User: What chemical problem does a binder face on this PC4/YdbC family ssDNA-binding protein from Parvimonas?

Model: The site spans helices and strands, mixing leucines and other nonpolar residues with lysines and acidic side chains. A binder must cover greasy surface while accommodating charges of both signs. All structures and outcomes here are computational predictions, with no experimental measurements behind them.

User: The target sequence is: MEKKINKEETGEFKFIIEKNLLILSQNEDWNKELNLVSWNDRKAKFDIRNWKNDYKRLTKGITLTSEELKTILVNADNLLRIIEELEKEK

The starting minibinder, 89 residues long, is: QRIKSPAELASEIESEIDQIVFLLIYWQVFLKARKQKTEEEALAAVEKYANLYFAQNRSNLKKTSDAEVEKLKKAMKENFKLQAKEYFQ

Predicted starting complex, target first:
């Protein structure tokens, strides 16, 4: 996956997307993505946030450790049941 | 044979990051198979999407050899075929 360096408005911020993993949603200008991201040359963490299509802007997001993401993934059957119940209310 | 949990299927993978990539593939294939209306269609979806998602993520499975990837893909396919059989009874 292509690595990108971007400075935010402060000019002090950089990132490298080490793995592109999922596009969670997208519109004409923005993608919400799950990636493996190194911030300011630190060890990469899993990251969920919106990215502008040119990767020059981003929103606030959430980082996850490997343990946190793995906990979600191994328990996803329960989360899928909840989603099904929510869809029945439509 | 019995249906294994996603954690159980992932347990043979030594790299923690590669375990996570495998689990992401697992749930993507699961969702594709669950959309199908018949067992036959679900089995076809398992075959198609396991091949597709492992290929798309090959570079993301950096510490997993080609031989190990093929073993994991086969195990995932067998597991989902058992799930489809149970689901469409």
């Amino acid at each position: 996956m292509e690595k990108k360096i971007n400075k935010e408005e402060t000019g002090e911020f950089k990132f490298i997307i080490e793995k592109n993993l999922l596009i969670l949603s997208q519109n004409e200008d923005w993608n919400k993505e799950l990636n493996l991201v190194s911030w300011n040359d630190r060890k990469a963490k899993f990251d969920i946030r919106n990215w502008k299509n040119d990767y020059k802007r981003l929103t606030k997001g959430i980082t996850l450790t490997s343990e946190e993401l793995k906990t979600i993934l191994v328990n996803a059957d329960n989360l899928l049941r909840i989603i099904e119940e929510l869809e029945k209310e439509k | 044979q019995r249906i294994k949990s996603p954690a159980e299927l992932a347990s043979e993978i030594e790299s923690e990051i590669d375990q996570i990539v495998f689990l992401l593939i697992y749930w993507q294939v699961f969702l594709k198979a669950r959309k199908q209306k018949t067992e036959e269609e679900a089995l076809a979806a398992v075959e198609k999407y396991a091949n597709l998602y492992f290929a798309q993520n090959r570079s993301n499975l950096k510490k997993t050899s080609d031989a190990e990837v093929e073993k994991l893909k086969k195990a995932m396919k067998e597991n989902f075929k058992l799930q489809a059989k149970e689901y469409f009874q």

How does it sit on the target?

Model: Its second helix lies across the site and supplies most contacts, joined by Asn60 from its third helix. Each round's replacements are made in the binder and compared with the parent, the best design so far.

User: Round 1 is Ala67→Glu. What happens?

Model: Ala67, in the binder's fourth helix, has no lasting contact with the target. Glutamate is predicted to be tolerated, with no real change. It finds no partner either, and the parent stays.

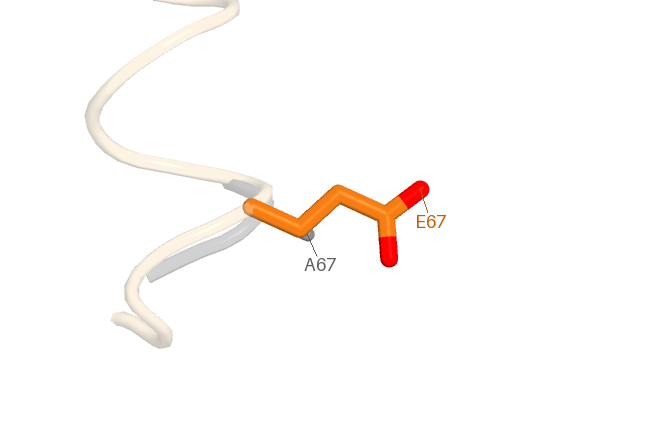
Ala67→Glu, with no target residue near enough to draw; close-ups show old side chains in gray, new ones in orange and target residues in blue. Each close-up shows one of several predicted models, with close polar atoms joined by dashes; the discussion ignores those that don't recur across predictions.

User: What about Leu31→Lys with Lys62→Leu in round 2?

Model: Leu31, in the second helix, rests against target Leu80, while Lys62, in a loop, grazes target Lys19. The pair is predicted to diminish binding and is dropped. Lys31 loses Leu80, and Leu62 still only brushes Lys19. The lost nonpolar contact is a plausible cause, though the two effects cannot be separated.

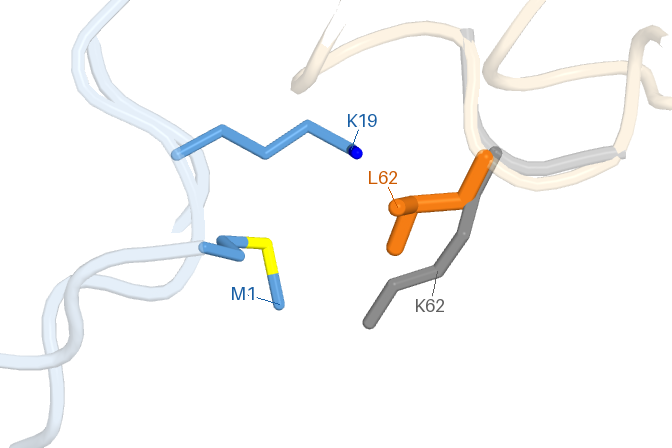
Lys62→Leu, with target Met1 and Lys19.

User: Round 3 combines Glu16→Val and Leu31→Ile. How does that fare?

Model: Glu16, in the second helix, lies against target Ser66, and Leu31 against target Leu80. The variant scores far below the parent and is discarded. No reliable bound arrangement emerges. Both new residues branch close to the backbone, which may suit this helix poorly, but either could be responsible.

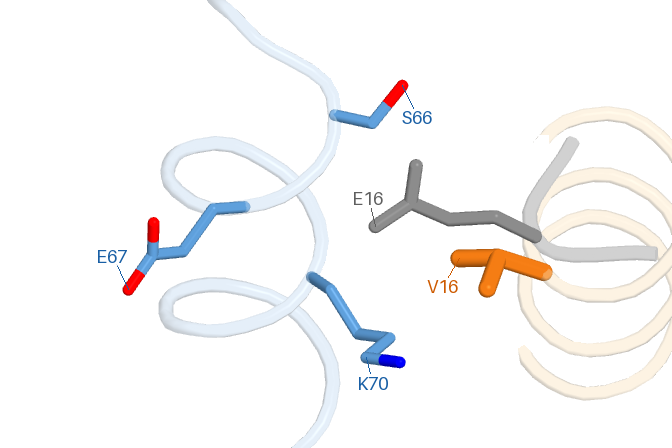
Glu16→Val overlaid on the parent's pose, with target Ser66, Glu67 and Lys70.

User: And Arg34→Tyr in round 4?

Model: Arg34, further along the second helix, has no persistent target partner. Tyrosine is predicted to boost binding, and this becomes the parent. Tyr34 hydrogen-bonds to target Glu84, probably adding an anchor at the site's edge. The gain comes despite binder Lys62 now sitting near the like-charged target Lys19.

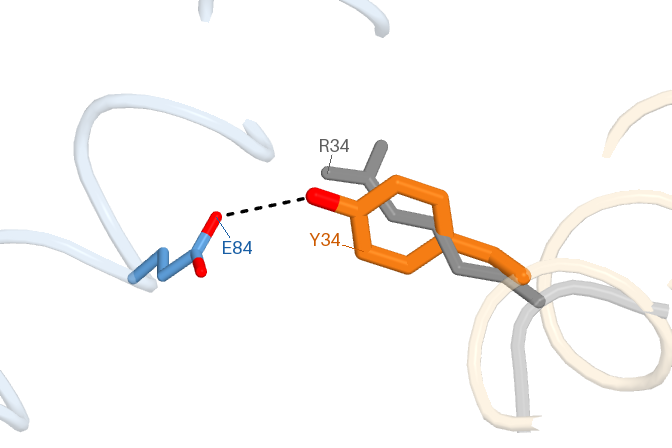
Arg34→Tyr, with target Glu84.

User: What does Tyr49→Phe do in round 5?

Model: Tyr49, in the third helix, does not engage the target. The variant scores level with the parent, which is retained. Phe49 makes no contact either. Binder Asn60 picks up target Leu21 and the two lysines separate, without evident benefit.

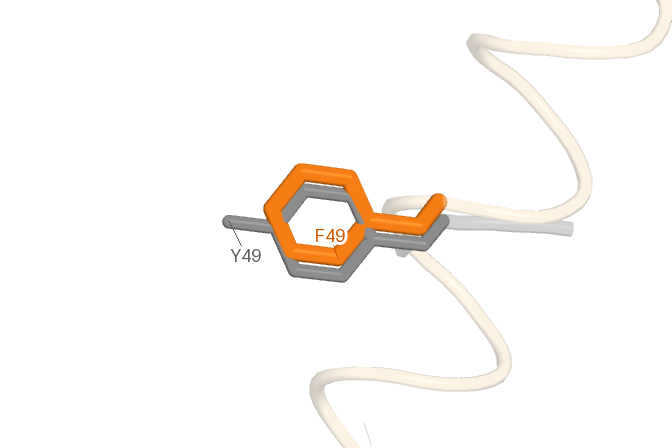
Tyr49→Phe, with no target residue close enough to show.

User: Round 6 brings Gln19→Lys and Leu23→Phe. What follows?

Model: Both sit in the second helix, where Gln19 hydrogen-bonds to target Lys70 and Leu23 contacts target Leu73. Together the replacements are predicted to be severely damaging, and neither is kept. The complex cannot be modelled with confidence. Lysine would put a positive charge beside Lys70, and phenylalanine may crowd Leu73, but their shares are unknown.

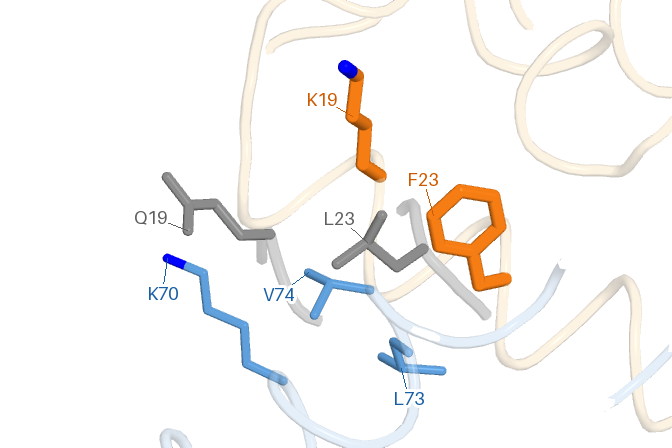
Leu23→Phe and Gln19→Lys, with target Lys70, Leu73 and Val74.

User: How about Tyr34→Arg with Glu68→Leu in round 7?

Model: Tyr34 holds the hydrogen bond to target Glu84, while Glu68, in the fourth helix, has no regular target contact. The variant is a better predicted binder and becomes the parent. Neither new residue holds a steady contact, although binder Lys62 moves clear of target Lys19. Leu68 is now the only difference from the start, suggesting an indirect benefit, perhaps to the binder's own fold, that the contacts do not explain.

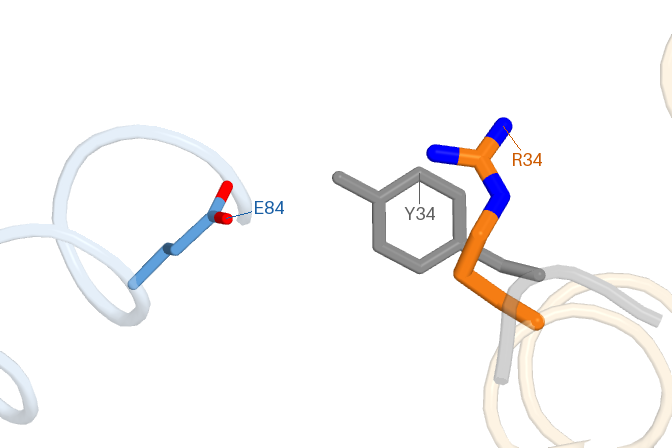
Tyr34→Arg, with target Glu84.

User: Round 8 is Trp27→Lys. What is predicted?

Model: Trp27, in the second helix, hydrogen-bonds to the backbone of target Leu73 and lies against target Ala76, Asp77 and Leu80. The modelled interface deteriorates sharply, so tryptophan stays. The lysine variant has no dependable pose. A thin, charged chain presumably cannot replace a broad ring that both covers nonpolar surface and donates a hydrogen bond.

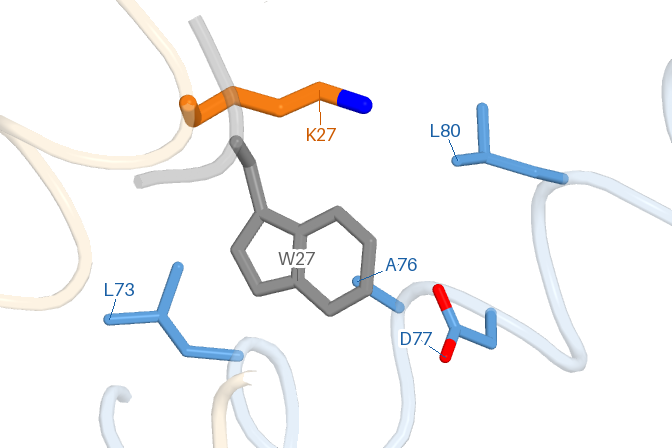
Trp27→Lys, with target Leu73, Ala76, Asp77 and Leu80.

User: What comes of Asn60→Leu in round 9?

Model: Asn60 leans on target Lys19, makes a backbone hydrogen bond with it, and also bonds to the backbone of target Asn20. Leucine is predicted to diminish binding greatly and is rejected. The model finds no convincing placement. Leucine is similar in size but lacks the amide, so polar pairing with this strand probably matters.

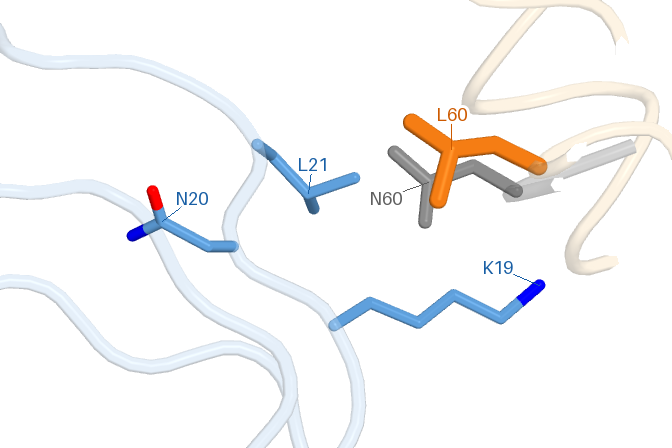
Asn60→Leu, with target Lys19, Asn20 and Leu21.

User: And Glu16→Arg in round 10?

Model: Glu16 sits against target Ser66. The arginine variant is a much poorer predicted binder, leaving the parent in place. Its position on the target is uncertain. Reversing the charge near target Lys70 may cause repulsion, and the earlier valine variant also lacked this acid, although it carried a second replacement.

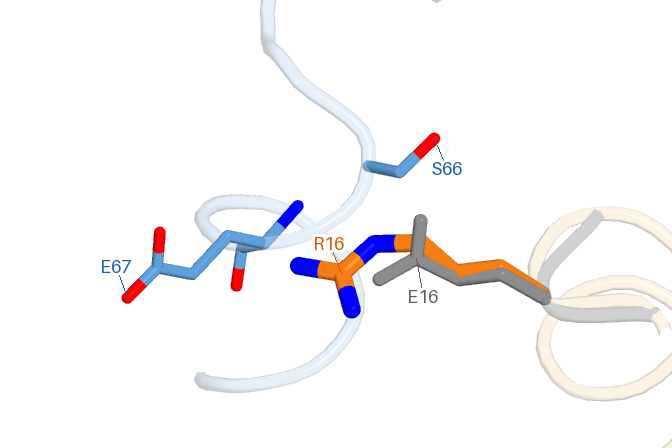
Glu16→Arg superimposed on the parent's pose, with target Ser66 and Glu67.

User: Round 11 tries Trp27→Asp. How does it compare?

Model: Trp27 spans target Leu73, Ala76, Asp77 and Leu80. Aspartate scores below the parent and is not adopted. Of those partners it keeps only Ala76. Binder Leu23 gains target Lys70 and Val74, and binder Arg34 forms a salt bridge with target Glu84, but these apparently cannot make up for the missing ring.

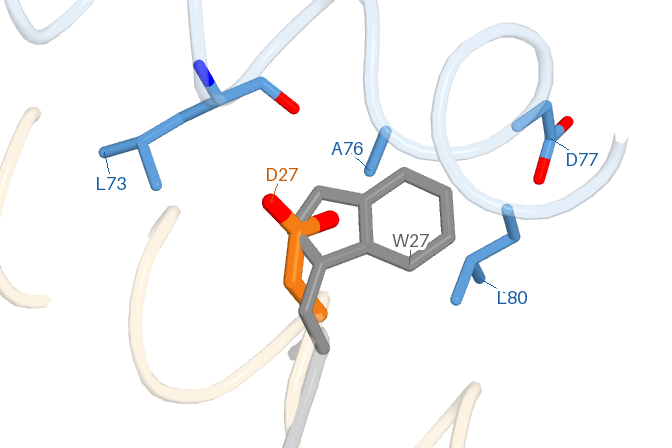
Trp27→Asp, with target Leu73, Ala76, Asp77 and Leu80.

User: What if Leu24→Phe accompanies Trp27→Asp, as in round 12?

Model: Leu24, in the second helix, nestles among target Leu21, Leu34 and Leu73, and Trp27 covers the neighboring patch from Leu73 to Leu80. The pair is predicted to be highly damaging and is set aside. No trustworthy complex results. Since Asp27 alone costs less, Phe24 appears to add harm, perhaps by overfilling the space between the leucines.

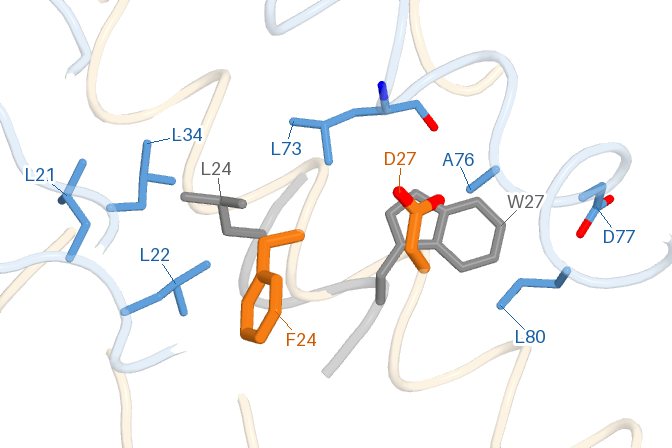
Leu24→Phe and Trp27→Asp, with target Leu21, Leu22, Leu34, Leu73, Ala76, Asp77 and Leu80.

User: Round 13 is Lys62→Ser. What is the result?

Model: In this parent, Lys62 has no stable target contact. With serine the modelled interface improves, giving a new parent. Ser62 hydrogen-bonds to target Lys19. A small, neutral hydroxyl likely suits that positive neighbor better than another lysine does.

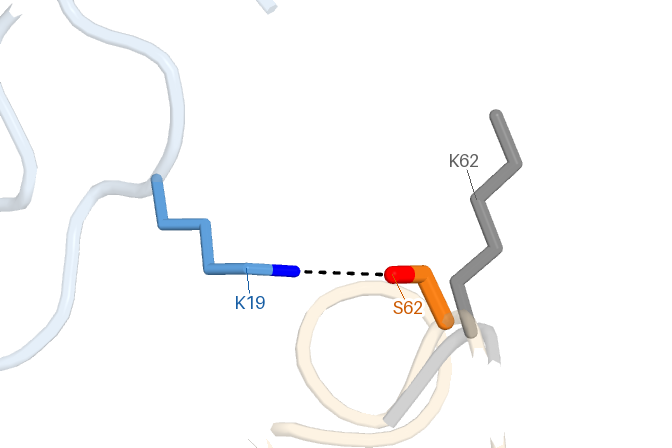
Lys62→Ser, with target Lys19.

User: How does Ile17→Met do in round 14?

Model: Ile17, in the second helix, touches target Lys19, Leu36 and Phe46. Methionine scores far below the parent, so isoleucine remains. Met17 reaches the same residues, but binder Ser62 loses its hydrogen bond to Lys19. The longer chain may disturb that lysine, though the contacts only partly explain so large a drop.

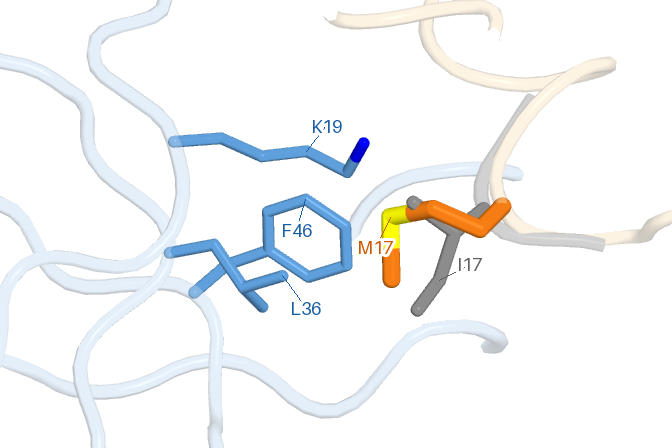
Ile17→Met, with target Lys19, Leu36 and Phe46.

User: Round 15 applies Tyr49→Phe to the current parent. What happens here?

Model: Tyr49 still has no target partner. The replacement is predicted to be tolerated, with essentially no gain, and is not carried forward. Phe49 also stays out of the interface, so the hydroxyl seems unimportant in either background.

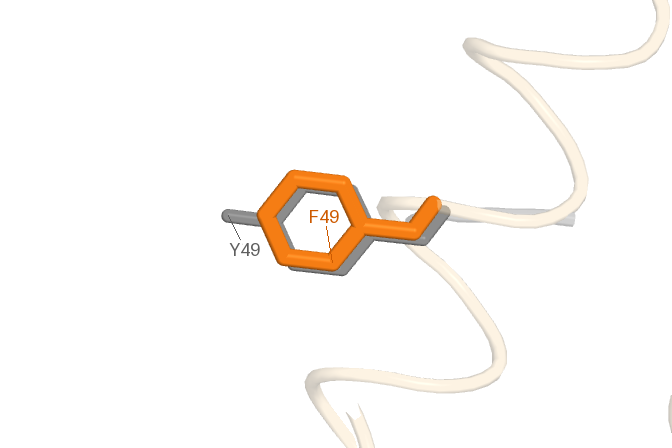
Tyr49→Phe, with no target residue within drawing distance.

User: What about Leu23→Met, Leu24→Ile and Phe30→Asp in round 16?

Model: All lie in the second helix. Leu23 contacts target Leu73, Leu24 meets target Leu21, Leu34 and Leu73, and Phe30 rests on target Leu80. The combination is predicted to be advantageous and becomes the parent. Met23 reaches both Lys70 and Leu73, Ile24 trades Leu34 for target Leu22, and Asp30 only skims Leu80. Binder Glu16 also gains packing and a salt bridge with target Lys70. A closer fit around that lysine may explain the gain, but this round cannot credit any single replacement.

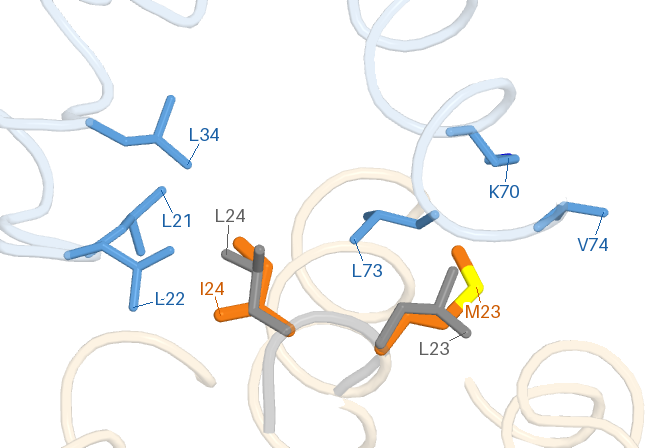
Leu24→Ile and Leu23→Met, with target Leu21, Leu22, Leu34, Lys70, Leu73 and Val74.

User: And Ser62→Ile in round 17?

Model: Ser62 hydrogen-bonds to target Lys19. The isoleucine variant is a poorer predicted binder, and serine is kept. Ile62 makes only glancing contact with the lysine, much as leucine did. This supports the idea that serine helps through its hydrogen bond, beyond simply removing a positive charge.

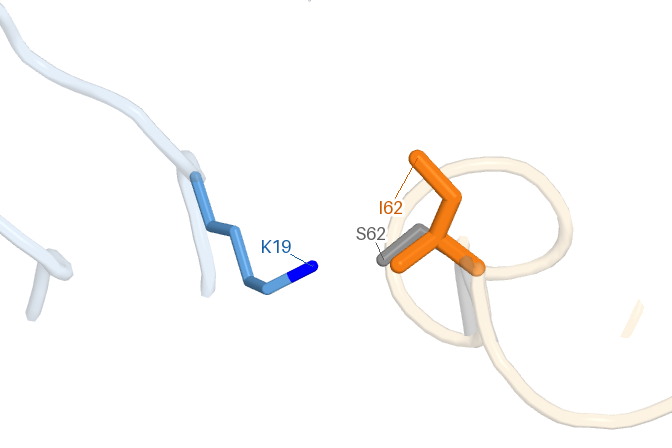
Ser62→Ile, with target Lys19.

User: Round 18 is Trp27→Tyr. Where does that lead?

Model: Trp27 still bonds to the target's Leu73 backbone and covers Ala76, Asp77 and Leu80. Tyrosine is predicted to diminish binding substantially and is not retained. It holds only Ala76. Binder Glu16 and Met23 lose their packing against target Lys70, binder Ile24 loses target Leu21, and binder Asp30 comes near the like-charged target Asp77. Aromatic character seems insufficient without tryptophan's shape and ring NH.

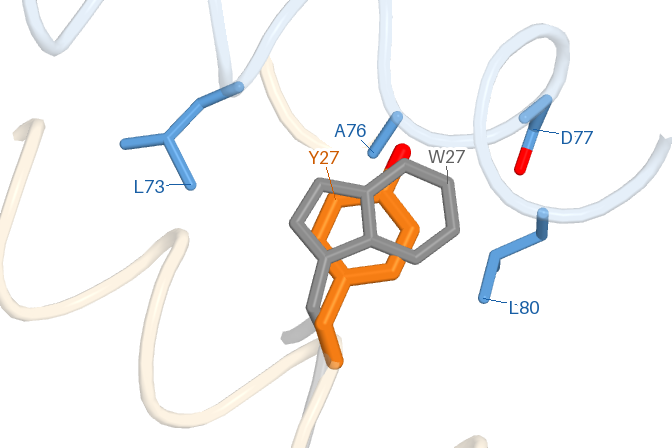
Trp27→Tyr, with target Leu73, Ala76, Asp77 and Leu80.

User: What does Met23→Leu do in round 19?

Model: Met23 lies against target Lys70 and Leu73. The modelled interface deteriorates, so methionine stays. Leu23 keeps only Leu73, and binder Glu16 loses both its packing and its salt bridge with Lys70. This isolates a contribution from Met23, whose flexible chain may help position the lysine for that bridge.

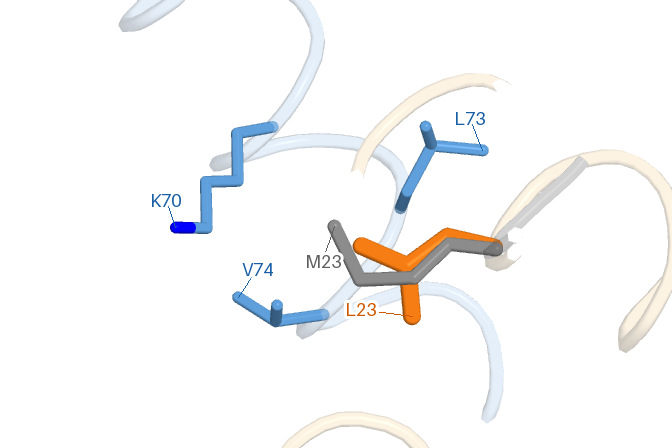
Met23→Leu, with target Lys70, Leu73 and Val74.

User: Which design is best overall?

Model: It is the parent from round 16: QRIKSPAELASEIESEIDQIVFMIIYWQVDLKARKQKTEEEALAAVEKYANLYFAQNRSNLSKTSDALVEKLKKAMKENFKLQAKEYFQ

It carries Leu23→Met, Leu24→Ile, Phe30→Asp, Lys62→Ser and Glu68→Leu, and is a far better predicted binder than the start. Its interface is modelled confidently, with binder Arg34 now forming salt bridges to target Asp77 and Glu84.

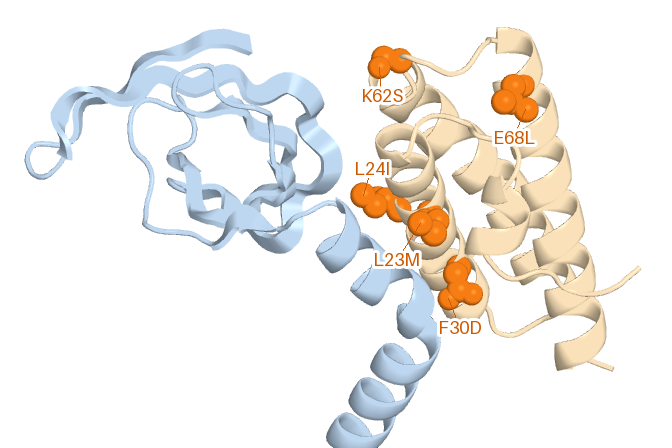
The whole final complex, with the target in pale blue, the binder in pale orange and side chains that differ from the start as orange spheres.

User: So what does this target want from a binder?

Model: The predictions favor a helix with closely fitted nonpolar side chains. Binder Trp27 covers the target's Leu73 to Leu80 patch, and every substitute tried there scores lower. Binder Ile17 suits target Leu36 and Phe46, Met23 suits Lys70 and Leu73, and a medium-sized aliphatic residue at binder position 24 fits the leucine cluster. Binder Ile20, never varied, lies over target Phe46 and Leu69, while binder Leu31 covers Leu80.

Around that core, the predictions favor polar partners for the target's lysines: binder Glu16 and Gln19 for Lys70, and binder Asn60 and Ser62 for the strand bearing Lys19. They argue against positive charge near those lysines, nonpolar residues at binder positions 60 and 62, methionine at 17 and any loss of Trp27. Phenylalanine at 23 or 24 also looks unfavorable, though each appears only alongside another replacement.